User: I want to learn what improves a nanobody against XisI, a bacterial protein. These are the two chains, each numbered sequentially from its first residue.
Target, XisI: MDSTNNQLNQYRAIIEQTLTDIANYIPQDNEAPHKTLFDRNADSYGVIEVGWDDYHRVHQFIIHVELINGKVWVQADNTDLNVTRELERAGIPKSAIVLGFHSPSVRPFTEYAIA
Starting nanobody: QVQLVESGGGLVQAGGSLRLSCAASGRTSKTFAMGWFRQAQGKEREFVATIFMRTGNTYYTNSVKGRFTISRDDATNTVYLQMNSLKPEDTAIYYCAAKRRYAPGNYYEEGAYNYWGQGTQVTVSS
Where do they meet?

Advisor: The target's site is largely acidic: D29 and E31 in loops, E49 and D53 on strands. Beside these lie the N78-T79-D80-L81 loop and a patch with F101 and H102. On the nanobody, CDR1 and CDR2 mostly cover T79 and D80, with K30 reaching D53. CDR3 brings R100 and R101 to D53 and E49, sets Y102 among D29, A32, E49, D53 and V58, and rests Y108 against F101. Structures and outcomes alike are computed, not measured: each variant is judged on a modelled complex.

User: Start with CDR2. What does F52K do?

Advisor: In the starting design, F52 lies against the target's D80. The K52 variant ranks far lower, so the start remains the incumbent. The model no longer settles on a trustworthy pose, so there are no new contacts to read. A likely reason is that lysine, though opposite in charge to D80, gives up phenylalanine's flat, greasy surface.

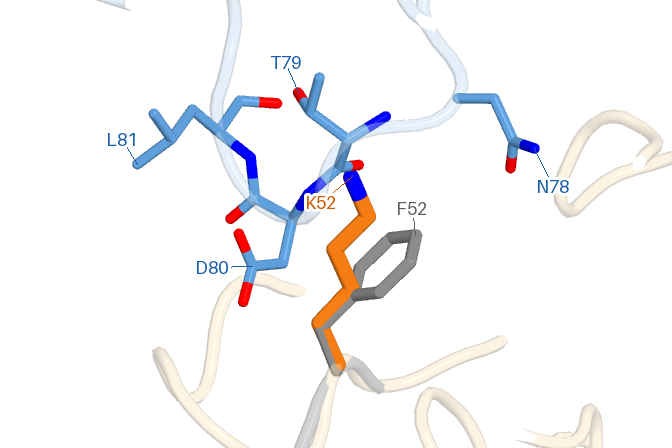
F52K with the target's N78, T79, D80 and L81: the old side chain is gray, the new one orange and the target blue, with the variant laid onto the earlier design's pose. In every panel, a dashed line is a polar contact in that particular model; only those that persist from model to model count as bonds in the text.

User: And G105S, in CDR3?

Advisor: G105 has no side chain; its backbone hydrogen-bonds to the target's N78. With serine there, the variant is predicted to bind much more weakly, and the incumbent stays. Again no reliable pose emerges. Perhaps the added side chain costs the loop room or flexibility that glycine allows, though the model can't show it.

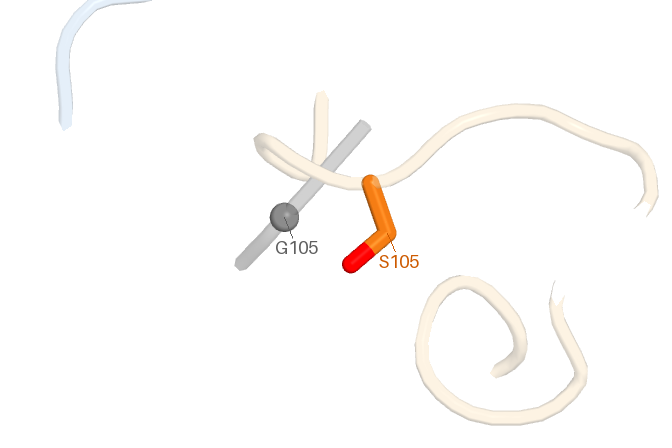
G105S in CDR3, with no target residue close enough to be drawn.

User: Next, K30I in CDR1.

Advisor: K30 forms a salt bridge with the target's D53. The swap ranks lower, and the incumbent holds. I30 only grazes D29, and the nanobody sits differently: R27 now pairs with D29 and E31, and R100 with D29, while F32 leaves T79, F52 leaves D80 and T55 loses its hydrogen bond to D80's backbone. Isoleucine carries no charge to offer an acidic site, which probably matters here.

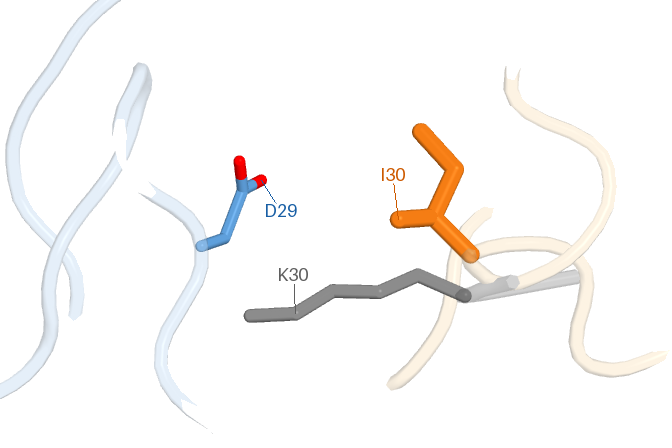
K30I beside the target's D29, with the old binder laid onto the new pose.

User: What about A103P, back in CDR3?

Advisor: A103 hydrogen-bonds to the target's N78 through its backbone. The proline variant is expected to hurt binding, so it isn't carried forward. P103 has no lasting contact with the target. K99 also loses N78, and Y102 trades D29 for a hydrogen bond to E49, while P104 gains packing against Q60. Proline's rigid ring likely disturbs the loop's backbone.

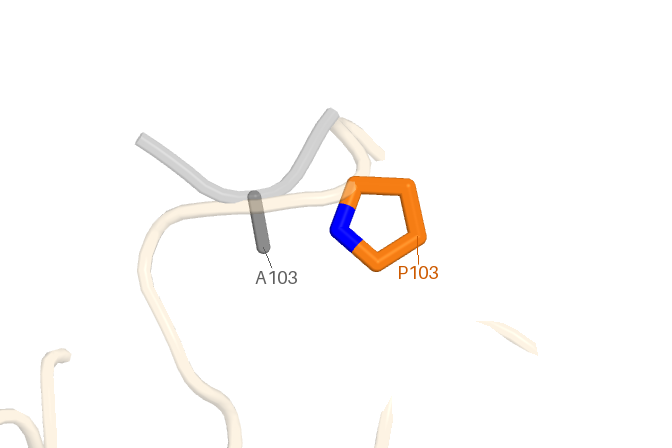
A103P in CDR3, with no target residue close enough to be drawn.

User: Back to position 52: F52W keeps an aromatic ring but makes it larger.

Advisor: The old residue is still F52, resting on the target's D80. There is a large predicted loss, and the incumbent is unchanged. No dependable pose comes out of the model. Tryptophan's extra bulk may not fit, so being aromatic doesn't seem to be enough at this position.

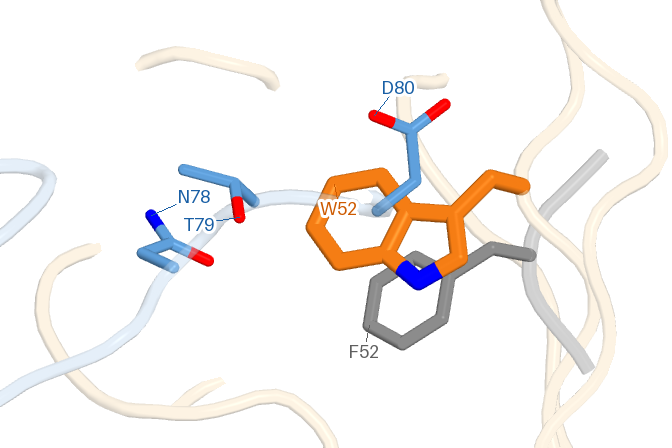
F52W near the target's N78, T79 and D80.

User: G111E puts a charge near the end of CDR3. How does it fare?

Advisor: G111 itself has no steady contact with the target. The variant ranks lower, and the incumbent remains. E111 doesn't touch the target either. Elsewhere, K30 gains a salt bridge with D29, but Y108 loses its hydrogen bond to F101's backbone. A new negative charge could be unwelcome near so acidic a surface, but the contacts don't settle it.

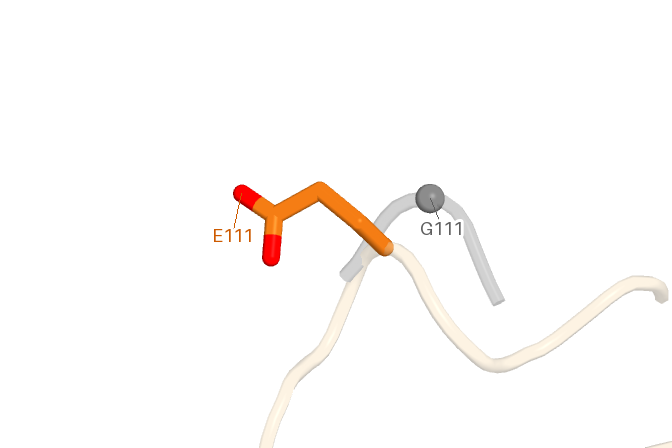
G111E in CDR3, with no target residue close enough to be drawn.

User: Now CDR1 again, with F32H.

Advisor: F32 packs against the target's T79 and D80. Histidine there ranks far lower, and the incumbent stays put. The model finds no pose it can stand behind. Histidine is also a ring, but smaller and more polar, so it probably replaces phenylalanine's greasy contact poorly.

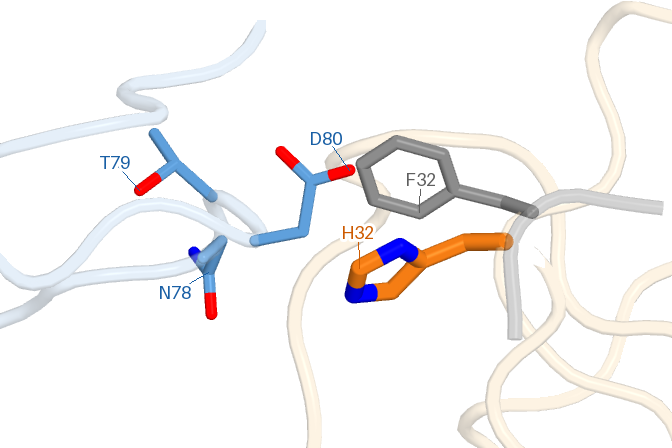
F32H near the target's N78, T79 and D80.

User: T55S is a small change in CDR2. Does it matter?

Advisor: T55 touches the target's D80 and hydrogen-bonds to its backbone. The serine variant is predicted to bind far more weakly, so T55 is kept. No convincing pose is found. Serine keeps the hydroxyl but lacks threonine's methyl group, which may contribute to the fit; so large a drop is otherwise unexplained.

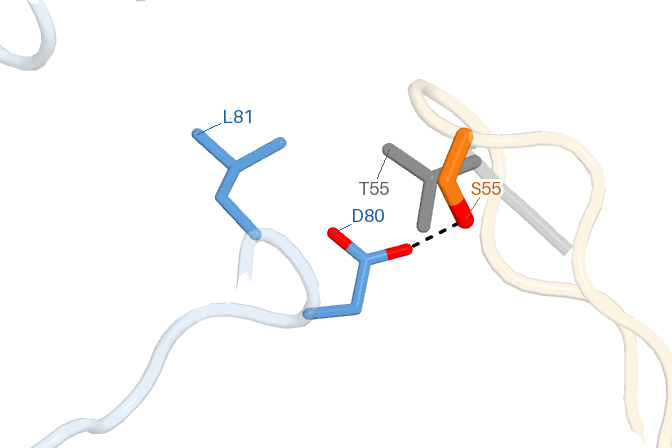
T55S near the target's D80 and L81.

User: And Y107Q, in CDR3?

Advisor: Y107 makes no steady contact with the target. Here the variant ranks higher and becomes the new incumbent. Q107 just brushes D77. N106's backbone picks up a hydrogen bond to N78, while K99 and A103 lose theirs and Y102 stops packing on D29. That tally doesn't explain the gain; a smaller, polar side chain may simply suit the loop better.

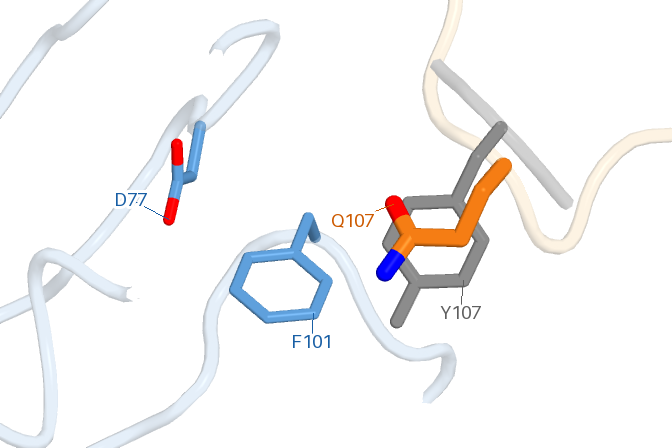
Y107Q near the target's D77 and F101.

User: With Q107 in place, try F32R.

Advisor: F32 still covers the target's T79 and D80 in this incumbent. Arginine brings a large predicted loss, and F32 stays. R32 only skims N78 and T79. T55 and Y59 lose their hydrogen bonds to the backbones of D80 and L81, and R101 loses its salt bridge with E49. A positive charge near D80 evidently doesn't make up for the lost greasy ring.

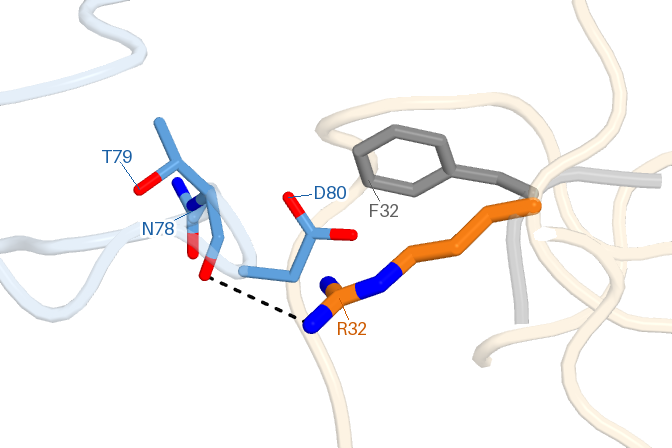
F32R near the target's N78, T79 and D80.

User: Suppose position 32 is emptied instead, with F32G.

Advisor: That removes the side chain resting on T79 and D80. The variant ranks far lower, leaving the incumbent as it was. G32 has no steady contact, and the whole pose shifts: K30 swaps D53 for D29 and E31, R27 packs on D54, and the T55 and Y59 hydrogen bonds disappear. Without a side chain, glycine can't fill the space, which probably lets the nanobody slide.

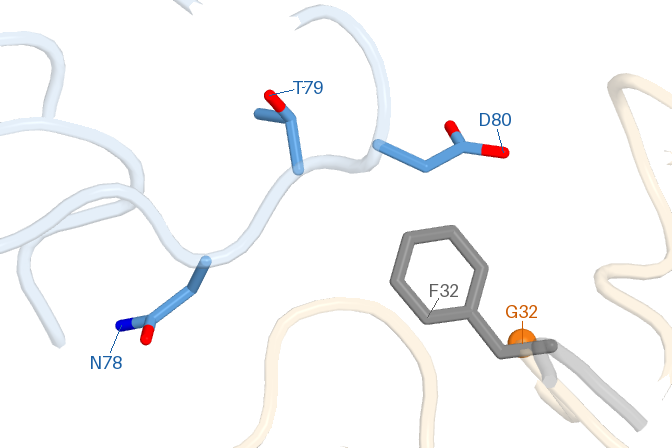
F32G near the target's N78, T79 and D80.

User: Next door, what does T31I do?

Advisor: T31 has no steady contact with the target. The swap is expected to help, and it joins Y107Q in the new incumbent. I31 doesn't touch the target either. In CDR3, the hydrogen bonds from K99 and A103's backbone to N78 return, as does Y102's packing on D29, while N106's backbone bond to N78 goes. How a CDR1 residue brings this about isn't clear from the contacts.

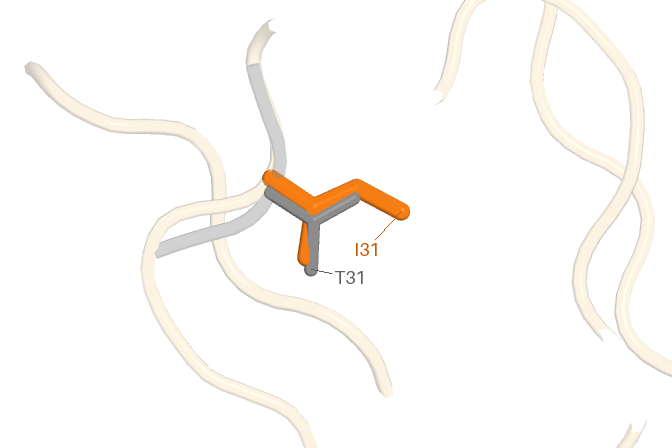
T31I in CDR1, with no target residue close enough to be drawn.

User: Y108D, then, on that incumbent?

Advisor: Y108 packs on the target's F101 and H102. Aspartate is predicted to weaken binding greatly, so the variant is dropped. D108 only grazes H102; Y102 no longer packs on D29, and G105's backbone loses N78. A small, charged side chain is likely a poor partner for F101's ring.

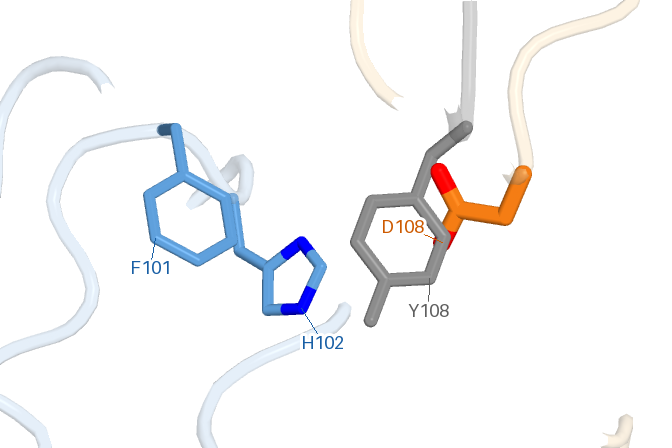
Y108D near the target's F101 and H102.

User: Y108S is small too, but uncharged.

Advisor: The tyrosine being replaced is the same one, lying on F101 and H102. Serine also ranks far lower, and the incumbent stands. S108 merely brushes H102, and the hydrogen bonds to N78 from K99 and A103's backbone are gone. Since an uncharged residue fails as well, the lost aromatic surface looks like the shared problem.

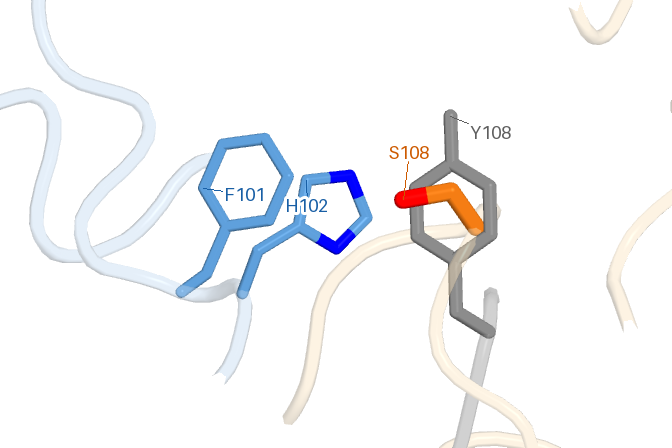
Y108S near the target's F101 and H102.

User: What happens with R54L in CDR2?

Advisor: R54 forms a salt bridge with the target's D80. Leucine there ranks far lower, and R54 is retained. The pose moves: L54 packs on Y25 and I26, and its backbone hydrogen-bonds to Y25. R27 and K30 find E31 and D29, but T55 and N57 lose D80's backbone, and F52 leaves T79. Leucine can't answer D80's charge, and its new greasy contacts don't appear to compensate.

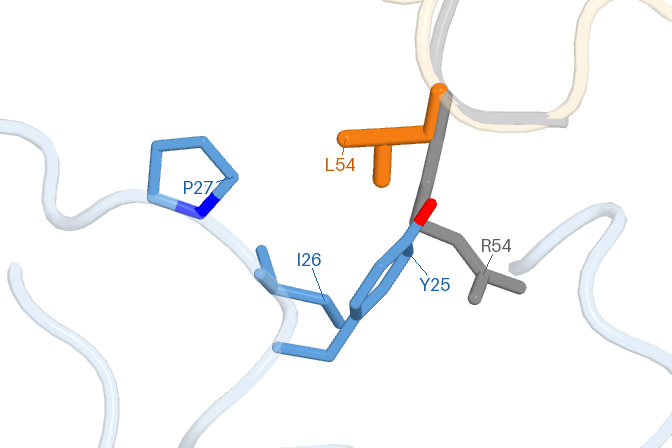
R54L near the target's Y25, I26 and P27, with the old binder laid onto the new pose.

User: And Y59L, also in CDR2?

Advisor: Y59 hydrogen-bonds to the backbone of the target's L81. The variant is predicted to bind more tightly and becomes the incumbent. L59 has no steady contact. K30 adds a salt bridge with E31, N62 packs on F109, and R101 exchanges E49 for D29, while F52 leaves T79 and Y102 leaves D29. So the L81 hydrogen bond seems dispensable, though the contacts don't prove why leucine is better.

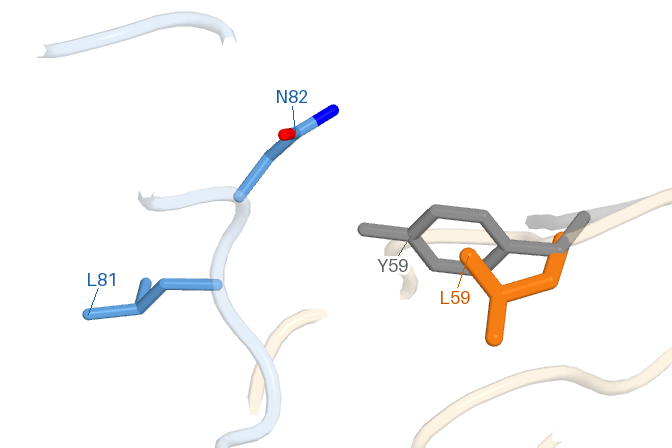
Y59L near the target's L81 and N82.

User: Which design is best overall?

Advisor: That last one, carrying Y107Q, T31I and Y59L. It ranks far higher than the start, with a confident predicted interface in which Q107 now hydrogen-bonds to the backbones of D77 and T79.
Final nanobody: QVQLVESGGGLVQAGGSLRLSCAASGRTSKIFAMGWFRQAQGKEREFVATIFMRTGNTLYTNSVKGRFTISRDDATNTVYLQMNSLKPEDTAIYYCAAKRRYAPGNQYEEGAYNYWGQGTQVTVSS

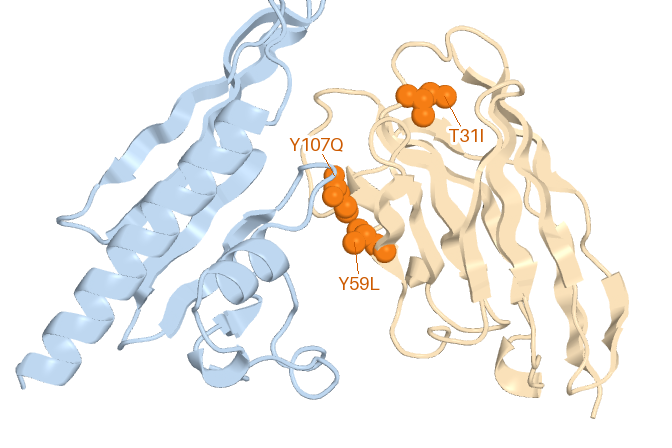
The whole final complex, with the target pale blue, the binder pale orange and the side chains that differ from the start as orange spheres.

User: So what does this target want from a binder?

Advisor: The predictions favor three things.

First, a snug cover over T79 and D80. Position 32 wants phenylalanine: histidine, arginine and glycine all rank far lower. Position 52 also favors phenylalanine over lysine or tryptophan. T55 is best left alone, since even serine loses heavily, and R54 should keep a positive charge for D80.

Second, positive charge facing the acidic patch. K30 outranks isoleucine, and in the final model it pairs with E31 and D53, R100 with D53, and R101 with D29. R100 and R101 were never varied, so their importance is inferred from contacts alone.

Third, an aromatic side chain at 108 against F101 and H102, since aspartate and serine both fail there.

Avoid stiffening or crowding CDR3: proline at 103 and serine at 105 both lose, as does glutamate at 111. Glutamine at 107, isoleucine at 31 and leucine at 59 each help in the background where they appear, but two of them have no steady contact of their own. Treat those as useful findings about this design, not general rules. Whether any of these nanobodies really binds remains unknown.